# Substitutions in an antibody Fv directed at the sulfurtransferase GlpE

A helical methionine stood out at this site on thiosulfate sulfurtransferase GlpE from a Gammaproteobacteria bacterium, accompanied by a tyrosine and a histidine in the preceding loop. All structures and effects described here were predicted, and none came from measurement.

Target: MNFTRISVEEAAELIRENPGTVQIADIRDDESFETRHIDSAVHLHNSNLPEFLEQGNLEEPLLVYCYHGNMSQSAAAFFAEQGFKQAFSIDGGFEAWELLKQQA

Starting Fv: VH: QLQLQESGPGLVKPSETLTLTCTVSGGSGIIIGYFYVWIRQPPGKGLEWIGHIDYFGYTNYNPSLKSRVTVSVDTSKNQFSLKLNSVAATDTALYYCARIADSDSPTPLGIWGQGTLVTVSS VL: QSALTQPASVSGSPGQSITISCTGTSSEIGDSNYISWYQQHPGKAPELMIYKVSKRPSGVSDRFSGSKSGNTASLTISGLQAEDEADYYCSSGDDDDPGVFGGGTKLTVL

The predicted pose of the binder on its target:
């Protein structure tokens, strides 16, 4: 299974159209997540990765993001290899997400 | 506190494979959200990036070295490793491991190992 | 060979201010927010002095400051002291190409 790159606009639309079913993983450091993050995102870190894999819904979309959208591509590829059928990496990361929210 | 420490042989024969390991101790060890980096410095010369790896095992390499380099990670041991194949005298250098963040963190790169000298000689 | 250009050496007297330049392309410097400066004393690992163009890590003296203008980044050391004698490297890039370093500048304190 391969991952898919998705724009911030497409990610926002996906969340809006699938409330409560889209899984969102933030892979940034603790300080970045605690300061600001996408609503309903799970902060993915070492201690909760096994639980996330066990409890994740492989059939539902998973959006993965970091700050710039590069490291999240490797994470999305990893989750696709673990069986997530719709693993997405958000292009531009949280930086682009914040710009989108400011323009709206 | 968080520390990175290089280990491996100080002397390698030409044409053999150099293997170095970086052990990450303190803090939470090797963690999601960072890249773990190998950098070298030939005697009397500047710094050269070799490659890096993230928690998930995905790598990026300096194009000039890519054909000879493999970087790997063992998150259960909090170690990441460098293999450099077919070494020559020009690979003699001080080798550092380091950590870099892919975020807007106040301290994106401030953690380096102390370095280990590797001499390539018969 | 590095993609970033630094002078090979600079010198100054105690108490003076000096500036070390780092020049690259617009993608390397002009449009980048990910410019770092490292100090390296002989026999020691490099130490991060400035990141994100102008920010200082905790514990770094405010005598060190960074800036950029156009495609040139600058490290300024005010109140020069003997212990500032070291090699200085600029760096540009993030996870796409994080290892673009300058060739280094030797700072001599006279």
């Amino acid at each position: 299974m391969n991952f898919t790159r998705i724009s911030v606009e497409e990610a926002a639309e996906l969340i809006r159209e699938n409330p409560g079913t889209v899984q969102i993983a933030d892979i940034r450091d603790d300080e970045s997540f605690e300061t600001r993050h996408i609503d309903s995102a799970v902060h993915l870190h070492n201690s909760n990765l096994p639980e996330f894999l066990e409890q994740g819904n492989l059939e539902e979309p998973l959006l993965v993001y970091c700050y710039h959208g590069n490291m999240s591509q490797s994470a999305a590829a990893f989750f696709a290899e673990q069986g997530f059928k719709q693993a997405f990496s958000i292009d531009g990361g949280f930086e682009a997400w914040e710009l989108l929210k400011q323009q709206a | 506190q968080l520390q990175l420490q290089e280990s491996g042989p100080g002397l390698v024969k030409p044409s053999e494979t150099l293997t170095l390991t970086c052990t990450v101790s303190g803090g939470s060890g090797i963690i999601i959200g960072y890249f773990y980096v190998w950098i070298r410095q030939p005697p009397g010369k500047g710094l050269e990036w070799i490659g890096h790896i993230d928690y998930f095992g995905y790598t990026n390499y300096n194009p000039s070295l890519k054909s000879r380099v493999t970087v790997s990670v063992d998150t259960s041991k909090n170690q990441f490793s460098l293999k450099l194949n077919s070494v020559a005298a020009t690979d003699t250098a001080l080798y550092y491991c380091a950590r870099i963040a892919d975020s807007d963190s106040p301290t994106p790169l401030g953690i380096w190992g102390q370095g280990t000298l590797v001499t390539v000689s018969s | 060979q590095s993609a970033l250009t630094q002078p090979a050496s600079v010198s100054g007297s105690p108490g003076q201010s000096i500036t070390i330049s780092c020049t690259g392309t617009s993608s390397e410097i002009g449009d980048s927010n990910y410019i770092s400066w490292y100090q390296q004393h002989p026999g020691k690992a490099p130490e991060l002095m400035i990141y994100k163009v102008s920010k200082r890590p905790s514990g770094v003296s405010d005598r060190f400051s960074g800036s950029k203008s156009g495609n040139t980044a600058s490290l300024t050391i005010s109140g020069l002291q003997a212990e500032d004698e070291a090699d200085y490297y600029c760096s540009s890039g993030d996870d796409d190409d994080p290892g673009v370093f300058g060739g280094g500048t030797k700072l001599t304190v006279l």

Numbering ran sequentially along each chain, without an antibody scheme. Initially, that methionine, target M71, touched heavy-chain F35 and D102. CDR-H1 lay along target I27, H45 and N46, CDR-H2 reached L49, S74, A75 and F78, and CDR-H3 and the light chain shared the region around Y67 and H68. Each mutant was compared with the parent sequence, meaning the best design up to that point.

## Heavy-chain I32Y and light-chain D96L

For this binder, heavy-chain I32Y with light-chain D96L was predicted to hinder binding severely. Heavy-chain I32 had rested against target I27 and H45 while its backbone hydrogen-bonded to N46, and light-chain D96 had only grazed target N70. The mutant could not be placed reliably and was dropped. Tyrosine may have been too bulky, but neither substitution was tested alone.

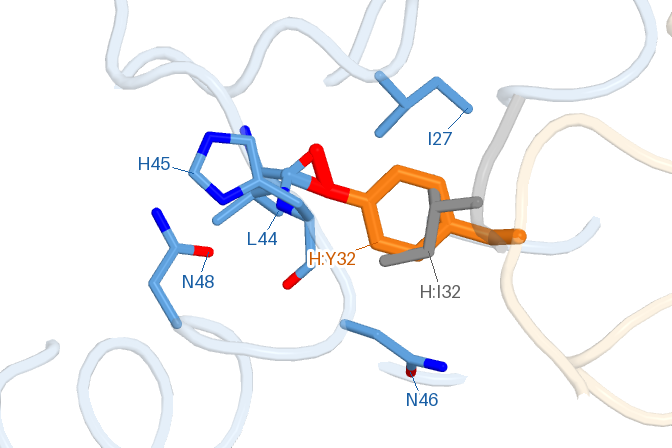
Heavy-chain I32Y is shown with the old side chain in gray, the new one in orange, and target I27, L44, H45, N46 and N48 in blue. Here and below, any dashes link polar atoms that lie close in one sampled model; the text counts only contacts that most of the models share.

## Heavy-chain D54S and D102N

Our calculations indicated that heavy-chain D54S with D102N favored complex formation. In CDR-H2, position 54 exchanged a hydrogen bond to target S74 for contact with M71. In CDR-H3, position 102 stayed against target M71 but lost its hydrogen bond to H68. Heavy-chain F56 also reached target L49, and heavy-chain Y58 moved its packing from target S74 to N70 and M71. Removing negative charge around the nonpolar methionine may have helped. The pair entered the parent sequence together.

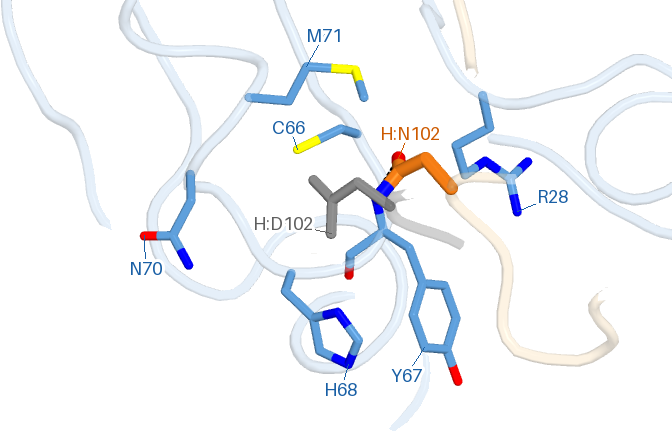
Heavy-chain D102N is shown with target R28, Y67, H68, N70 and M71.

## Heavy-chain D104R

After heavy-chain D104R, the predicted affinity for the target was lower. The CDR-H3 aspartate had leaned on target Y67, whereas the longer, positively charged arginine found no lasting partner. The lost contact plausibly explained the decline, and the parent sequence was retained.

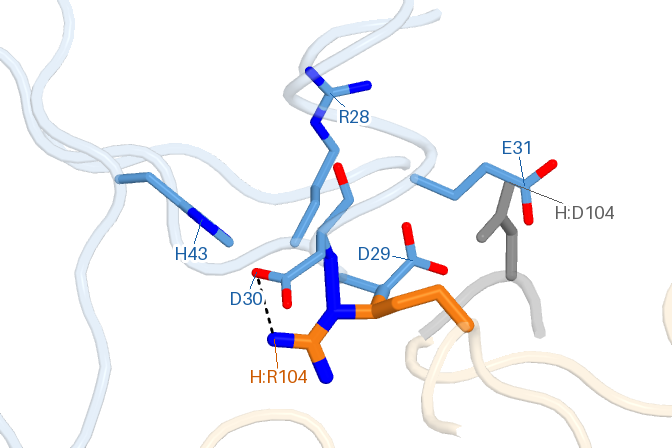
Heavy-chain D104R is shown near target R28, D29, D30, E31 and H43, with the old binder overlaid on the new pose.

## Heavy-chain D104S and S105N

For this binder, heavy-chain D104S with S105N was modelled as roughly binding-neutral. Serine preserved the contact between position 104 and target Y67, suggesting that it did not require a carboxylate. Heavy-chain S105 had merely brushed target E31, and asparagine there made no persistent contact. Neither substitution was kept.

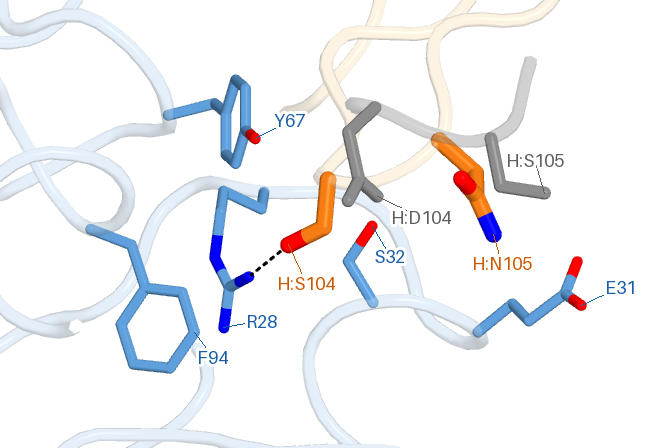
Heavy-chain D104S and S105N are shown with target R28, E31, S32, Y67 and F94.

## Light-chain Y34D

Our calculations indicated that light-chain Y34D was about neutral toward complex formation. The CDR-L1 tyrosine had hydrogen-bonded to target H68 and E95, and the shorter aspartate held on to neither. The contacts did not explain why this cost so little. The parent sequence kept its tyrosine.

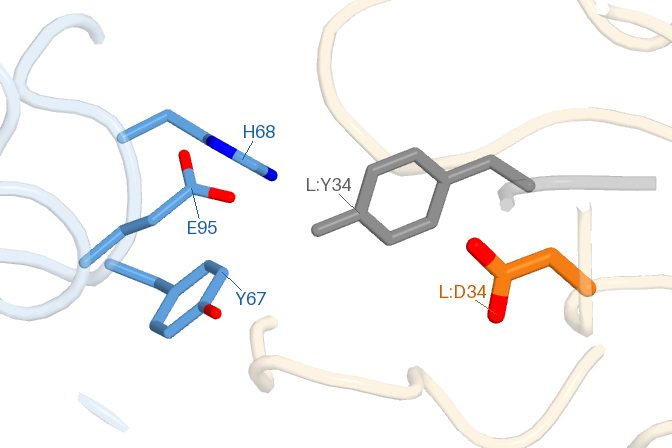
Light-chain Y34D is shown with target Y67, H68 and E95.

## Heavy-chain I100S and D104R with light-chain D95S

After heavy-chain I100S and D104R with light-chain D95S, the computed affinity was higher. This time heavy-chain R104 lay against target Y67 and formed a backbone hydrogen bond with it. Light-chain S95 in CDR-L3 kept the aspartate's hydrogen bond to target H68 and added contact with Y67. Heavy-chain position 100 had no stable target contact before or after.

Elsewhere, heavy-chain Y55 and N102 gained contact with target L49 and D29, respectively, while heavy-chain I32 and S54 left target I27 and M71. Since D104R alone had been unfavorable, one or both serines may have let the loops settle differently. All three substitutions were carried forward.

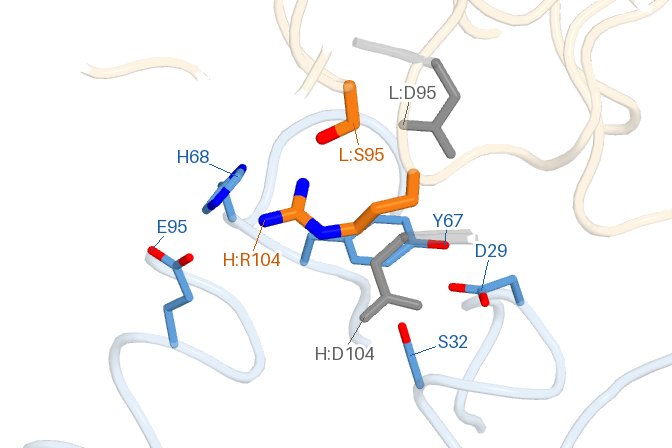
Heavy-chain D104R and light-chain D95S are shown near target D29, S32, Y67, H68 and E95, with the old binder overlaid on the new pose.

## Heavy-chain R104M

For this binder, heavy-chain R104M was predicted to help binding. Methionine remained against target Y67, and the backbone hydrogen bond moved to H68. A flexible, uncharged side chain probably suited the aromatic ring better.

Heavy-chain I32 and S54 recovered their contacts with target I27 and M71, and heavy-chain Y34 replaced N102 against target D29. Light-chain S95 lost its hydrogen bond to target H68. This mutant became the parent sequence.

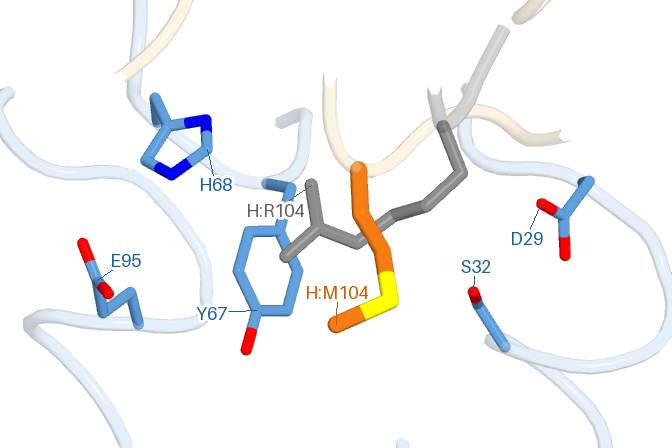
Heavy-chain R104M is shown with target D29, S32, Y67, H68 and E95.

## Heavy-chain G33D and S54V

Our calculations indicated that heavy-chain G33D with S54V strongly disfavored complex formation. The glycine had made only glancing contact with target I27 and M71, whereas aspartate met H45 and hydrogen-bonded to the N46 backbone. Valine touched target M71 as serine had.

The Fv shifted, however, and heavy-chain I30 and I32 lost their backbone hydrogen bonds to target N46. Fresh packing against target L44, N46 and F78 apparently did not compensate. A side chain at position 33 may have displaced CDR-H1, although valine could also have contributed. Both were discarded.

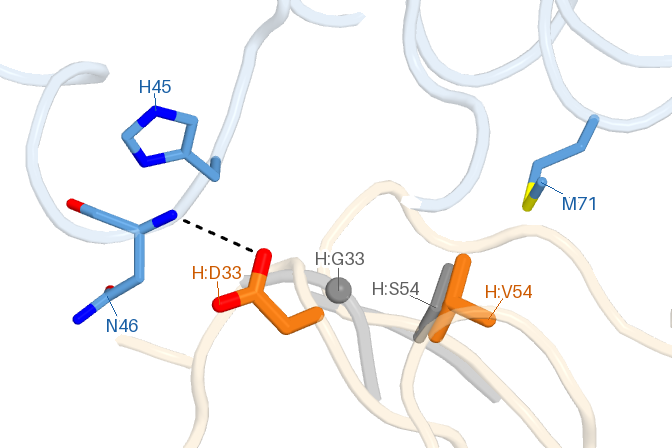
Heavy-chain G33D and S54V are shown near target H45, N46 and M71, with the old binder overlaid on the new pose.

## Heavy-chain Y58T and M104F

After heavy-chain Y58T and M104F, the expected affinity was far lower. The tyrosine had covered target N70 and M71, and the methionine target Y67, with backbone hydrogen bonds to S74 and H68, respectively. No dependable arrangement of the complex emerged, so the new contacts were unknown. Threonine may have been too short or phenylalanine too bulky, and neither was adopted.

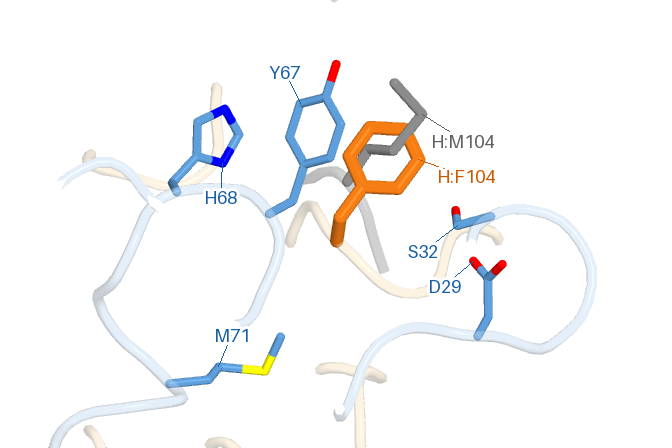
Heavy-chain M104F is shown near target D29, S32, Y67, H68 and M71, with the mutant overlaid on the earlier design's pose.

## Heavy-chain M104I

For this binder, heavy-chain M104I was computed to be essentially binding-neutral. Isoleucine reproduced both the packing against target Y67 and the backbone hydrogen bond to H68. This suggested that a nonpolar side chain of similar size was sufficient, with no special need for sulfur. Methionine stayed in the parent sequence.

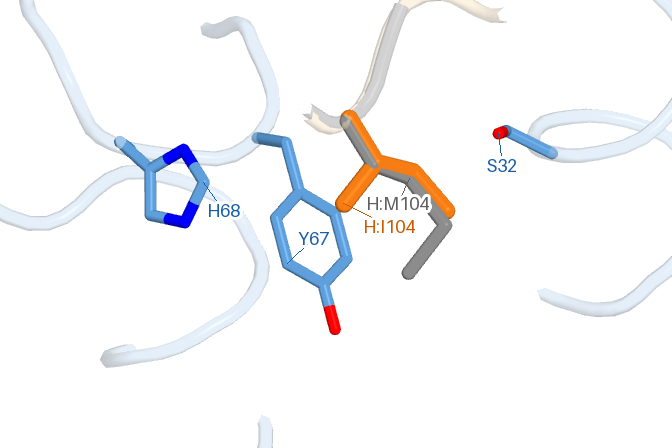
Heavy-chain M104I is shown with target S32, Y67 and H68.

## Light-chain Y34N and S95E

Our calculations indicated that light-chain Y34N with S95E greatly disfavored complex formation. Asparagine lost the tyrosine's packing and hydrogen bond with target H68. Glutamate made both kinds of contact with that histidine, where serine had only skimmed H68 and N70.

Farther away, heavy-chain Y34 left target D29, and heavy-chain S103 lost contact with target R28 and a backbone hydrogen bond to D29. Because light-chain Y34D had been tolerated, the glutamate was a plausible cause, but that comparison involved an earlier parent sequence. The pair was dropped.

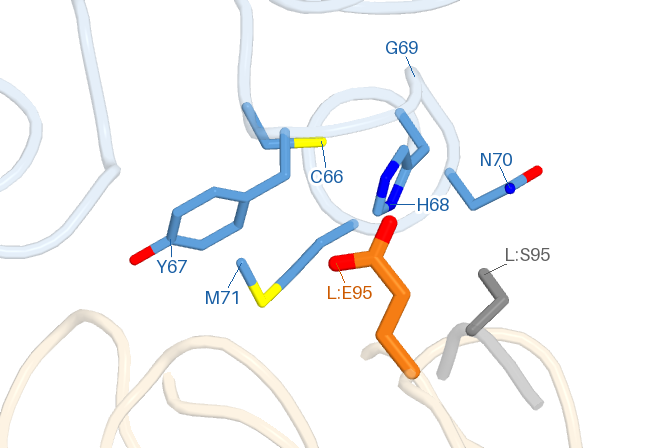
Light-chain S95E is shown near target Y67, H68, N70 and M71, with the old binder overlaid on the new pose.

## Heavy-chain Y55F and light-chain Y34E

After heavy-chain Y55F and light-chain Y34E, the modelled affinity was much lower. Phenylalanine retained contact with target L49 without the hydroxyl, but glutamate gave up the light-chain tyrosine's interactions with target H68. Heavy-chain Y34 and S54 also separated from target D29 and M71, and heavy-chain Y58 lost its backbone hydrogen bond to target S74. The light-chain tyrosine may have mattered more by this stage, though its effect was not isolated. Neither substitution was retained.

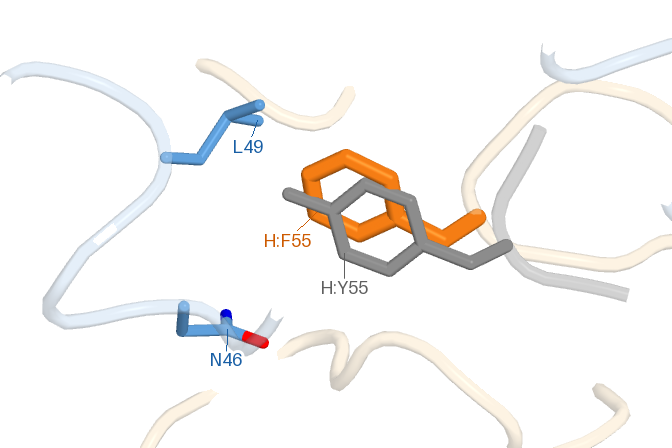
Heavy-chain Y55F is shown with target N46 and L49.

## Heavy-chain Y58L

For this binder, heavy-chain Y58L was predicted to hinder binding. Leucine kept the contacts with target N70 and M71 and the backbone hydrogen bond to S74, so the local contacts offered little explanation. Light-chain D96, however, lost a hydrogen bond to target H68. The broader aromatic ring may have supported that neighboring part of the interface, and the tyrosine was kept.

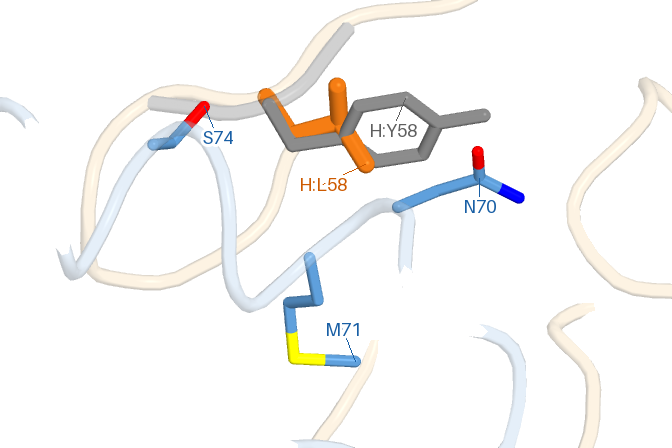
Heavy-chain Y58L is shown with target N70, M71 and S74.

## Heavy-chain S28G and G57A

Our calculations indicated that heavy-chain S28G with G57A had little effect on complex formation. Before and after, position 28 only grazed target N46, and position 57 target S74. Small changes at these margins seemed easy to accommodate. The parent sequence was left as it was.

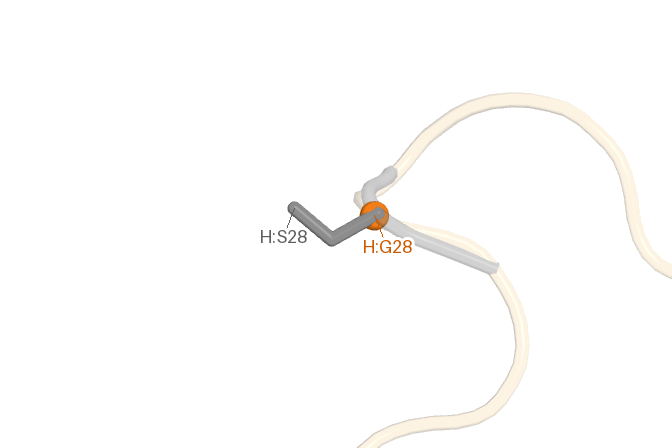
Heavy-chain S28G is shown with no target residue near enough to be drawn.

## Heavy-chain I32N

After heavy-chain I32N, the predicted affinity was far lower. Asparagine preserved the backbone hydrogen bond to target N46 but lost the packing against I27 and H45. The Fv moved, breaking the contacts of heavy-chain I30, Y34 and S54 with target N46, D29 and M71, respectively. Heavy-chain M104 now reached target I27, and light-chain Y34 reached target S32 and Y67.

Asparagine is polar and not much smaller than isoleucine, so the result suggested that nonpolar packing here held CDR-H1 in place. The mutant was set aside.

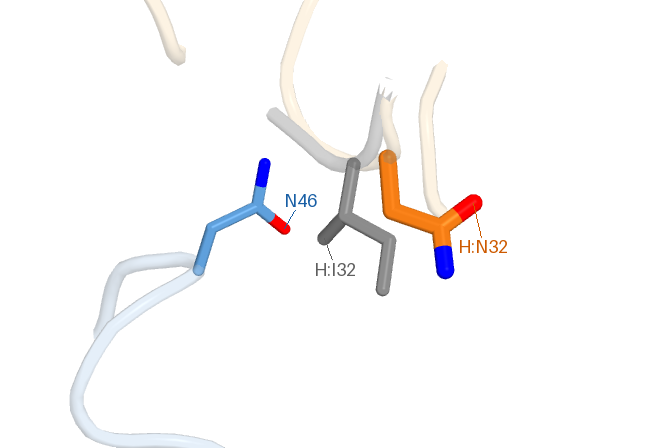
Heavy-chain I32N is shown near target N46, with the old binder overlaid on the new pose.

## Light-chain S95G

For this binder, light-chain S95G was modelled as approximately binding-neutral. The serine had only faint contact with target H68 and N70, and glycine still brushed H68. The side chain apparently contributed little in this parent sequence, and the substitution was not carried forward.

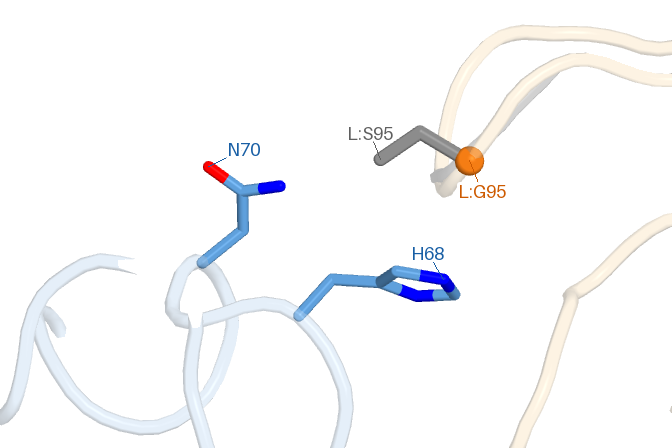
Light-chain S95G is shown with target H68 and N70.

## The resulting design and the target's preferences

The best design was the one produced by heavy-chain R104M. Relative to the start, it carried heavy-chain D54S, I100S, D102N and D104M with light-chain D95S. Its predicted binding was far better than that of the starting Fv, and its interface was modelled with confidence.

Final Fv: VH: QLQLQESGPGLVKPSETLTLTCTVSGGSGIIIGYFYVWIRQPPGKGLEWIGHISYFGYTNYNPSLKSRVTVSVDTSKNQFSLKLNSVAATDTALYYCARSANSMSPTPLGIWGQGTLVTVSS VL: QSALTQPASVSGSPGQSITISCTGTSSEIGDSNYISWYQQHPGKAPELMIYKVSKRPSGVSDRFSGSKSGNTASLTISGLQAEDEADYYCSSGDSDDPGVFGGGTKLTVL

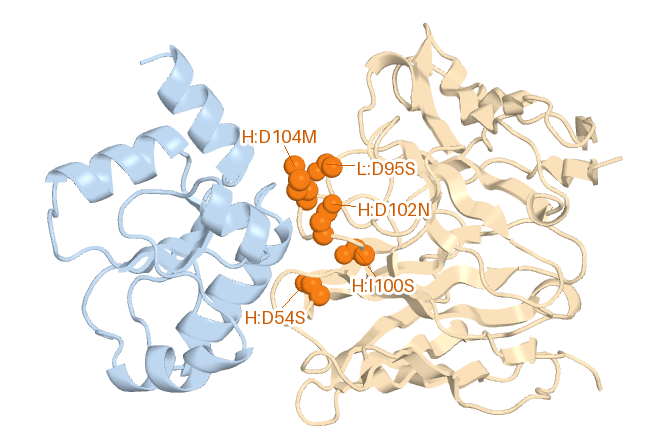
The whole final complex is shown with the target in pale blue, the binder in pale orange, and side chains that differ from the start as orange spheres.

The predictions favored a heavy chain with nonpolar I32 against target I27 and H45, and with the backbone at positions 30 and 32 hydrogen-bonded to target N46. Around target M71, they favored uncharged heavy-chain S54 and N102, as a pair, over aspartates, and tyrosine over leucine at position 58. Heavy-chain F35, Y55 and F56 supplied further aromatic cover for target M71, L49 and F78, although none was varied alone. Against target Y67, methionine or isoleucine served best at heavy-chain position 104.

Polar contacts completed the interface, with heavy-chain S103 at target D29, light-chain Y34 at target H68, and light-chain D96 at target H68 and N70. The predictions argued directly against asparagine at heavy-chain position 32. Less certainly, because the substitutions came in pairs, they argued against aromatic rings at heavy-chain positions 32 and 104, aspartate at heavy-chain position 33, and glutamate at light-chain positions 34 and 95.